# Fitting a minibinder to a steroid delta-isomerase

The target was a steroid delta-isomerase from Sphingomonas: MPNPEKMIAAVHAYIAAFDAGDPDAVAALYAENATCEDPIGTPQHHGREAIRAFYTESMKTGAKLKLEGPIRVAGDYAVFPFSVNLHYEGSDKRIDVIDTFKFDDNDHVIEMKAYWGQINMHGF

The starting design was an 87-residue minibinder: MSEEEKKELEEKVEKVAKKILENPEGAFKELVEDVKKLGQEGALLLAKKALEEAKKDPKKYKKVKKKLLKVLKEAGNPSAQLVVIAQ

Co-folded model of the target and the binder:
């Protein structure tokens, strides 16, 4: 069973690593054979290397993440609301997102799903 | 997705990318419908492929990027819009 305090710490580490533009630090939170589906309905990224590549590309937007409410922990899942904030062509853009992180018994993210769509995009 | 489905999607993406790169006037509504038919995976491939080709001609790149963003927004492809912005 993953440890709830470590799960919460992993969410904070995820946000900090993304904000630092550090795809290696983000990828390290994931299990070797993890999946990442972002957003829901798009092809999954399979394995730590594909996940690292995904974050490398997404960080090129210059986006910063902000936790927008309490992190929920239930069973082996952490679920949290956050915003993606970026500046592009003279204006601020925002995306409202909920992530689910499922943890394995080694306190690594084994499954990540991000819930957002066009209606959650502001200023685009 | 089967290998046959992947090949068919890639062929459709190539066709739409060619239309955008050749700058067909009056094609906006048709391109939006074409992109809707690609689905989100196809729209992601389109964004990557069209911009890779557009980079070969810097004068064309900015125009293709702007057109692609407008088409992707109207077609409702949120993740592909981020791919374009990241370029």
């Amino acid at each position: 069973m993953p440890n709830p305090e470590k799960m919460i710490a992993a969410v904070h580490a995820y946000i900090a690593a993304f904000d630092a533009g550090d795809p290696d630090a983000v990828a390290a939170l994931y299990a070797e054979n993890a999946t990442c589906e972002d957003p829901i309905g798009t092809p999954q990224h399979h394995g730590r290397e594909a996940i690292r590549a995904f974050y490398t590309e997404s960080m090129k937007t210059g986006a910063k993440l902000k936790l927008e409410g309490p992190i929920r922990v239930a069973g082996d899942y952490a679920v949290f609301p956050f915003s993606v904030n970026l500046h592009y062509e003279g204006s601020d853009k925002r995306i409202d997102v909920i992530d689910t992180f499922k943890f394995d018994d080694n306190d690594h993210v084994i499954e990540m799903k991000a819930y957002w769509g066009q209606i959650n995009m502001h200023g685009f | 997705m089967s290998e046959e489905e992947k090949k068919e999607l890639e062929e459709k993406v190539e066709k739409v990318a060619k239309k955008i790169l050749e700058n067909p006037e009056g094609a906006f509504k048709e391109l939006v419908e074409d992109v809707k038919k690609l689905g989100q995976e196809g729209a992601l491939l389109l964004a990557k492929k069209a911009l890779e080709e557009a980079k070969k001609d810097p004068k064309k790149y900015k125009k293709v990027k702007k057109k692609l963003l407008k088409v992707l927004k109207e077609a409702g492809n949120p993740s592909a819009q981020l791919v374009v912005i990241a370029q």

The site on the target combined a hydrophobic patch (Leu86, Tyr88, Ile95, Trp116, Met121 and Phe124), polar Gln118, and a loop running from Pro39 to Pro43. The binder set helix 5 against the patch, helix 4 beside it and helix 3 against the loop.

All structures and outcomes were computed predictions, not measurements. Each variant applied several replacements to the incumbent, the best binder design up to that point.

## The target's C-terminal end

The first variant changed lysine 63 to tyrosine, leucine 68 to phenylalanine, proline 78 to tyrosine and glutamine 81 to leucine. Positions 63 and 68 had no lasting contacts, but the proline lay against target Trp116, Gly117, Gln118 and Met121, and the glutamine hydrogen-bonded to Gln118. The result was likely a far poorer binder than the incumbent. It could not be placed reliably on the target, leaving no contacts to explain why.

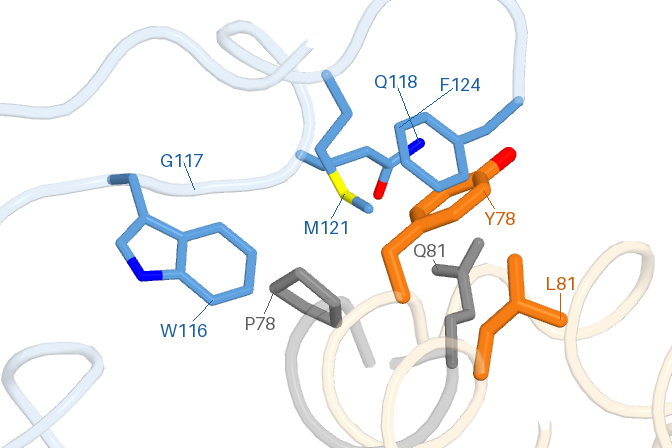
Proline 78 to tyrosine and glutamine 81 to leucine near target Trp116, Gln118 and Met121, with old side chains gray, new ones orange and target residues blue. Only one of the repeated predictions is pictured each time, with dashes for its possible hydrogen bonds; the text follows the consensus of the predictions, so the two can differ.

Next came lysine 65 to leucine, glutamine 81 to lysine, leucine 82 to methionine and alanine 86 to aspartate. Binder Lys65 had rested on target Tyr88, and the leucine on target Ile95, Trp116 and Phe124. This variant was predicted to bind much more weakly. Its placement was uncertain, so no single replacement could be blamed.

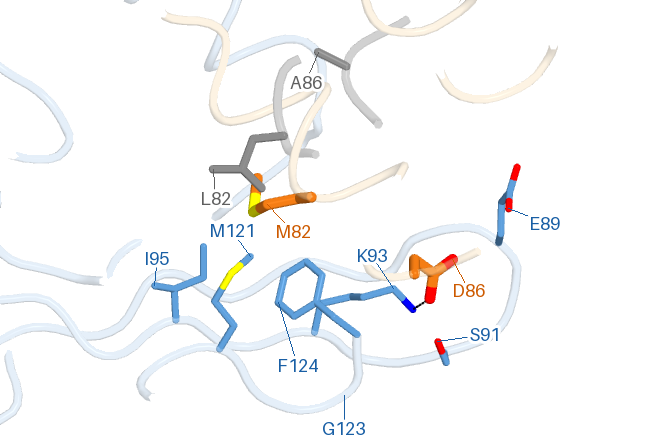
Leucine 82 to methionine and alanine 86 to aspartate, with target Ile95, Met121 and Phe124.

Proline 58 to lysine and leucine 68 to isoleucine, both outside the interface, accompanied lysine 73 to phenylalanine and glutamine 81 to leucine. Binder Lys73 had hydrogen-bonded to the backbone of target Phe124. Predicted affinity fell sharply, and no dependable complex emerged. Phenylalanine and leucine side chains cannot supply the original hydrogen bonds, which may have contributed.

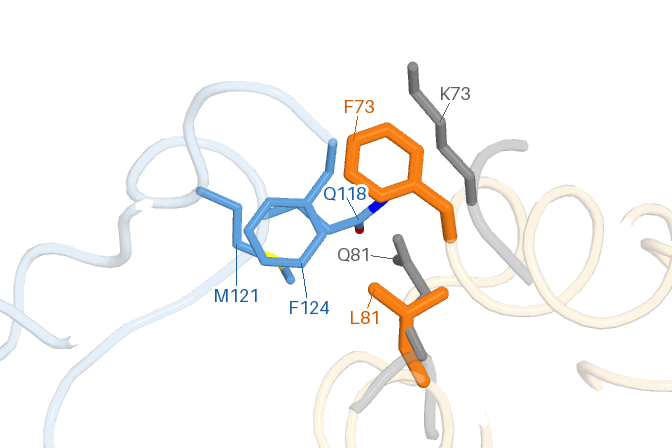
Lysine 73 to phenylalanine and glutamine 81 to leucine, with target Gln118, Met121 and Phe124.

## The target's Pro39 loop and the neighboring patch

Glutamine 40 to histidine and serine 79 to phenylalanine altered residues that touched target Thr42 and Pro39, respectively. The pair likely made a far poorer binder. The histidine stayed on target Thr42, the phenylalanine added target Phe54 and Trp116, and binder Lys65 gained a hydrogen bond to target Tyr88. Extra contacts did not mean a better fit, perhaps because a large ring crowded the serine's small space.

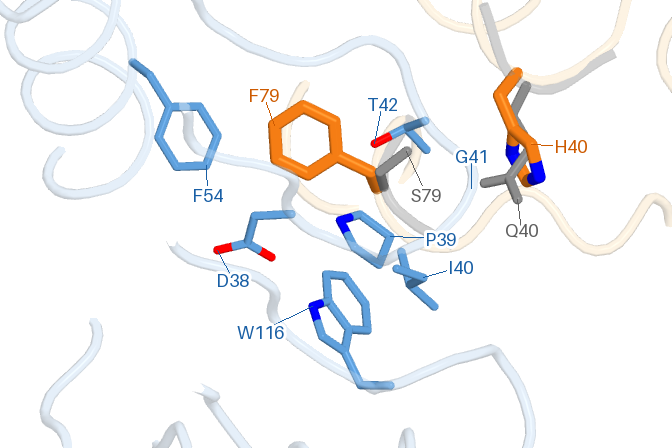
Serine 79 to phenylalanine and glutamine 40 to histidine, with target Pro39, Thr42, Phe54 and Trp116.

Glutamine 40 to asparagine was paired with leucine 82 to methionine, changing the residue on target Thr42 and the one among target Ile95, Trp116 and Phe124. This variant was predicted to be a stronger binder and became the incumbent. The asparagine added a hydrogen bond to the backbone of target Gly41, while the methionine kept leucine's partners and also reached target Leu86 and Met121. A shorter amide may have suited the loop, and a flexible, unbranched chain the patch, but their contributions were not separated.

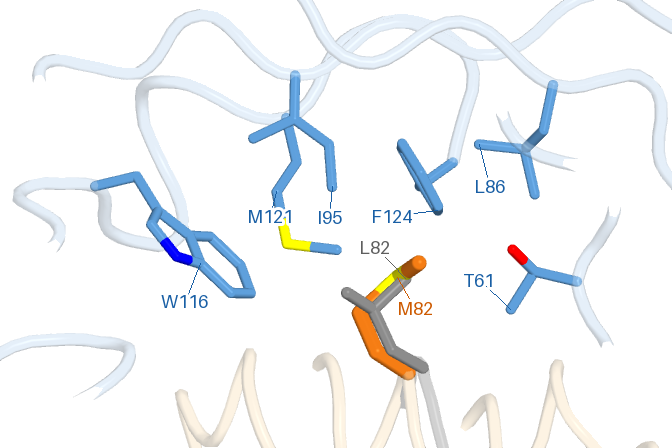
Leucine 82 to methionine, with target Leu86, Ile95, Trp116, Met121 and Phe124.

## Around target Tyr88 and Gln118

Another variant combined leucine 44 to alanine, leucine 69 to arginine, lysine 73 to glutamine and glutamine 81 to tyrosine. Binder Leu69 had leaned on target Tyr88, while positions 73 and 81 bonded to target Phe124 and Gln118. Modelled affinity dropped steeply. Without a trustworthy placement, the cause stayed open.

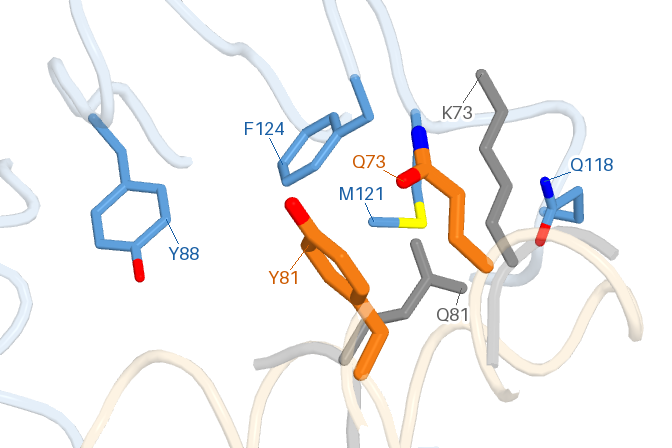
Glutamine 81 to tyrosine and lysine 73 to glutamine, with target Gln118, Met121 and Phe124.

Lysine 65 to leucine and leucine 69 to methionine, both beside target Tyr88, came with glutamine 81 to alanine and alanine 86 to leucine. Binder Ala86 had only grazed target Glu57, Lys60 and Thr61. This was likely a much poorer binder, and its position on the target was too doubtful to interpret.

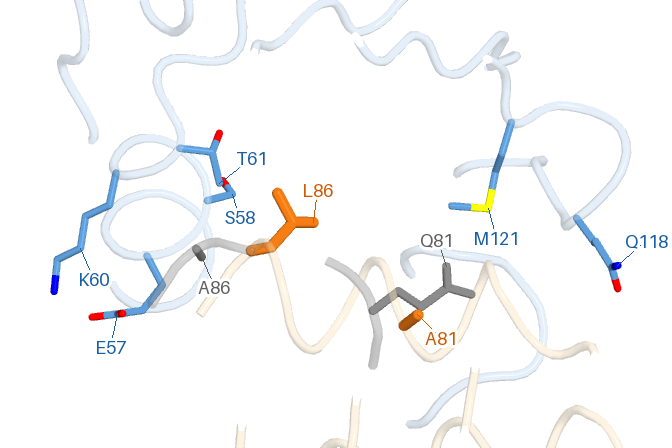
Alanine 86 to leucine and glutamine 81 to alanine, with target Glu57, Lys60, Thr61 and Gln118.

Then came asparagine 40 to glutamine, leucine 69 to serine, glutamine 81 to leucine and isoleucine 85 to leucine. The isoleucine had sat against target Tyr88 and Phe124. The variant was expected to bind far more weakly than the incumbent and found no convincing orientation. Disturbing helices 3, 4 and 5 together may have been too much.

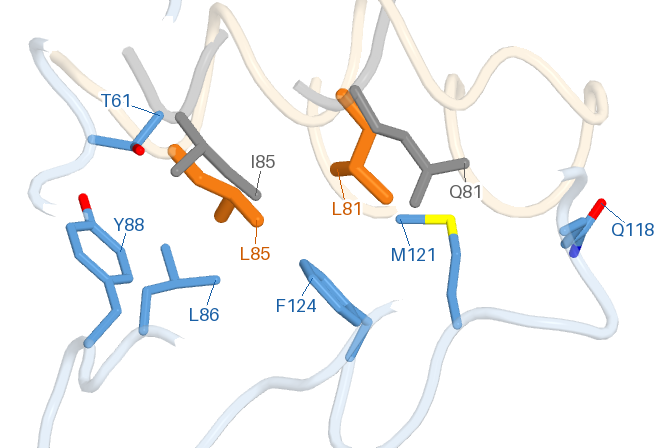
Isoleucine 85 to leucine and glutamine 81 to leucine, with target Tyr88, Gln118 and Phe124.

## The hydrophobic patch and the binder's helix 3

Glutamate 41 to lysine and methionine 82 to phenylalanine changed a residue on target Pro43 and another nestled in the patch. Predicted affinity fell a long way. The lysine still met target Pro43, but the phenylalanine lay against target Ser58, Thr61 and Ile95, giving up Leu86, Trp116, Met121 and Phe124. The rigid ring probably could not follow methionine's path, although the charge reversal may also have mattered.

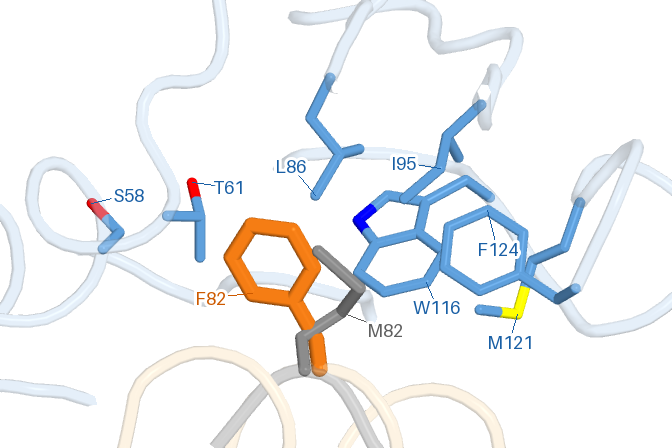
Methionine 82 to phenylalanine, with target Ser58, Thr61, Ile95 and Trp116.

Asparagine 40 to threonine replaced the partner of target Gly41, and glutamine 87 to asparagine shortened a residue that brushed target Glu57. The result was likely on par with the incumbent, which stayed. The threonine kept target Thr42 but lacked the bond to Gly41, and binder Met82 lost target Met121. Neither lost contact seemed essential.

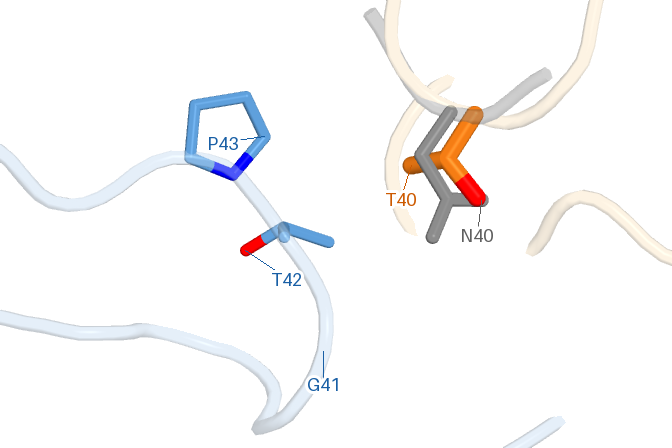
Asparagine 40 to threonine, with target Gly41, Thr42 and Pro43.

Asparagine 40 to glutamine and lysine 63 to tyrosine joined proline 78 to isoleucine and serine 79 to threonine. The proline had covered the stretch around target Trp116, and the serine had met target Pro39. This variant was predicted to be a far weaker binder. The isoleucine added target Pro39, but positions 40 and 79 now only skimmed the loop, and binder Glu41, Gln81 and Met82 lost target Pro43, Met121 and Trp116, respectively. Added bulk near the loop may have shifted the binder.

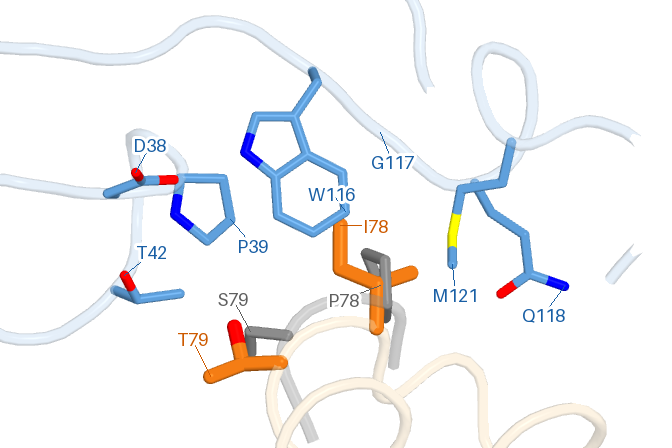
Proline 78 to isoleucine and serine 79 to threonine, with target Pro39, Thr42 and Trp116.

## The binder's helices 4 and 5 and the turn between them

Lysine 6 to arginine and alanine 27 to glycine, both outside the interface, came with glycine 76 to aspartate and glutamine 81 to methionine. Binder Gly76 had brushed target Gln118, the glutamine's hydrogen-bond partner. Predicted affinity rose, and all four replacements entered the incumbent. The methionine lay against target Met121 and Phe124, while the backbone of binder Lys73 now bonded to target Gln118. This plausibly extended the hydrophobic packing while still satisfying the target's amide, though no replacement was tested alone.

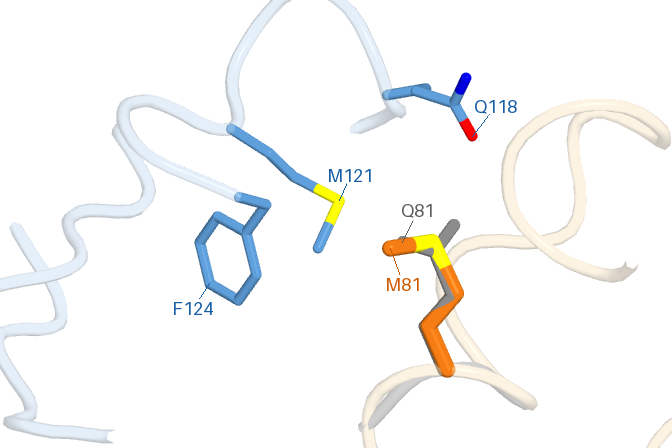
Glutamine 81 to methionine, with target Gln118, Met121 and Phe124.

The next variant carried leucine 44 to methionine, lysine 66 to arginine, leucine 72 to tyrosine and proline 78 to isoleucine. The first three positions had lightly touched target Pro43, Glu89 and Gln118, respectively. It was likely a match for the incumbent and was not kept. Those light contacts vanished, the isoleucine retained proline's partners and added target Pro39, and binder Asp76 bonded to target Gln118. Other loop contacts were rearranged or lost, so gains and losses may have cancelled.

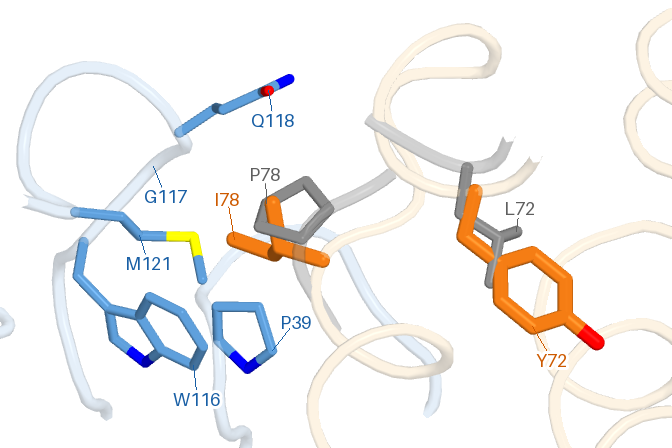
Proline 78 to isoleucine and leucine 72 to tyrosine, with target Pro39, Trp116 and Gln118.

Leucine 69 to valine, proline 78 to histidine, methionine 82 to valine and alanine 86 to asparagine followed. In this incumbent, the methionine touched target Leu86, Ile95 and Phe124. The variant was modelled as a much weaker binder, with no reliable placement. Valine may have been too short to fill the patch, among other possible causes.

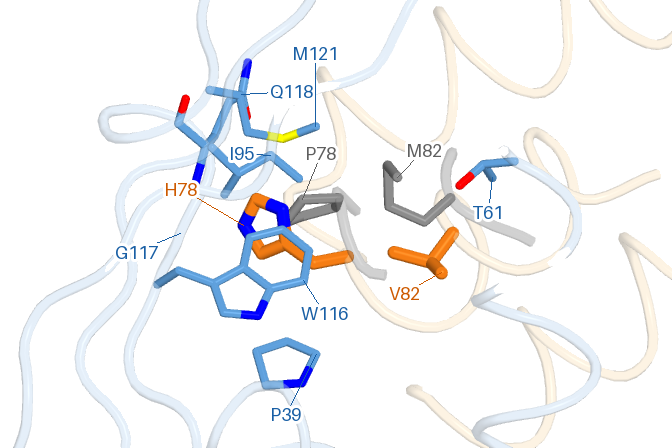
Proline 78 to histidine and methionine 82 to valine, with target Ile95, Trp116 and Met121.

Glutamate 41 to glutamine, lysine 66 to leucine, leucine 69 to isoleucine and lysine 73 to glycine altered neighbors of target Pro43, Glu89, Tyr88 and Phe124, respectively. Computed affinity fell sharply. The leucine and isoleucine met target Glu89 and Tyr88, but contact with Pro43 faded. The glycine kept the backbone bond to target Gln118 and lost the bond to Phe124. That loss, or glycine's tendency to loosen helices, may have contributed.

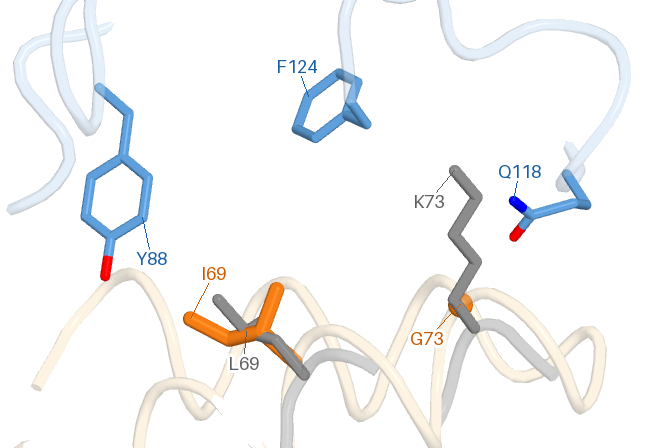
Lysine 73 to glycine and leucine 69 to isoleucine, with target Tyr88, Gln118 and Phe124.

Aspartate 76 to proline, asparagine 77 to isoleucine and proline 78 to isoleucine rewrote the turn beside target Gln118, alongside alanine 86 to leucine. The result was likely a far poorer binder, and its orientation was unresolved. Moving the proline could have distorted the entry into helix 5.

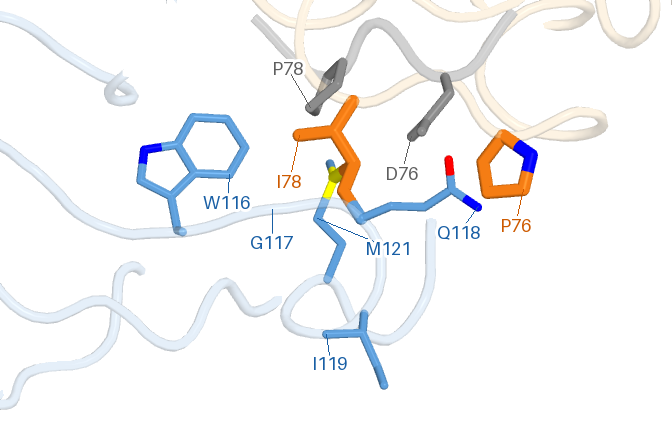
Proline 78 to isoleucine and aspartate 76 to proline, with target Trp116, Gln118 and Met121.

Lysine 67 to glutamine, outside the interface, came with leucine 69 to methionine, asparagine 77 to histidine and serine 79 to glycine. The leucine had rested on target Tyr88, the asparagine had grazed Gln118, and the serine had met Pro39. This variant was predicted to bind more strongly and became the incumbent. Positions 67 and 77 made no lasting contact, the methionine only brushed target Tyr88, and the glycine skimmed target Pro39 and Trp116. However, binder Leu44 settled onto target Thr42. Removing the serine side chain may have let the loop sit closer, but the contacts did not establish a cause.

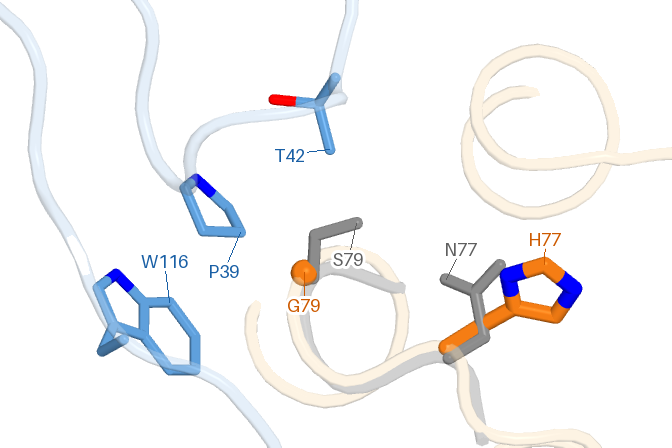
Serine 79 to glycine and asparagine 77 to histidine, with target Pro39, Thr42 and Trp116.

## The whole interface

That incumbent was the best design overall, with a confidently modelled interface and a large predicted gain over the start: MSEEERKELEEKVEKVAKKILENPEGGFKELVEDVKKLGNEGALLLAKKALEEAKKDPKKYKKVKKQLMKVLKEADHPGAMMVVIAQ

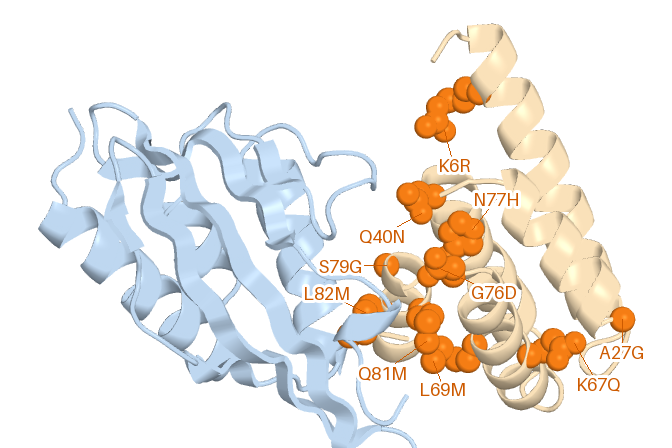
The final complex, with the target pale blue, the binder pale orange and side chains that differ from the start as orange spheres.

The predictions favored a hydrophobic face on binder helix 5. Proline at 78 covered target Trp116, flexible methionines at 81 and 82 spread over target Ile95, Met121 and Phe124, and isoleucine at 85 reached target Tyr88. Isoleucine at 78 was tolerated in one combination, and the best design had glycine at 79.

Around that core, they favored binder Lys73 bonding to target Gln118 and Phe124, and binder Lys65 resting on target Tyr88. Along the target's loop, a short polar residue suited binder position 40, supported by binder Glu41 and Leu44.

Because replacements always came in groups, the cautions remained tentative. The predictions argued against extra bulk at binder position 79, phenylalanine or valine at 82, larger residues in place of alanine 86, and giving up lysine 73.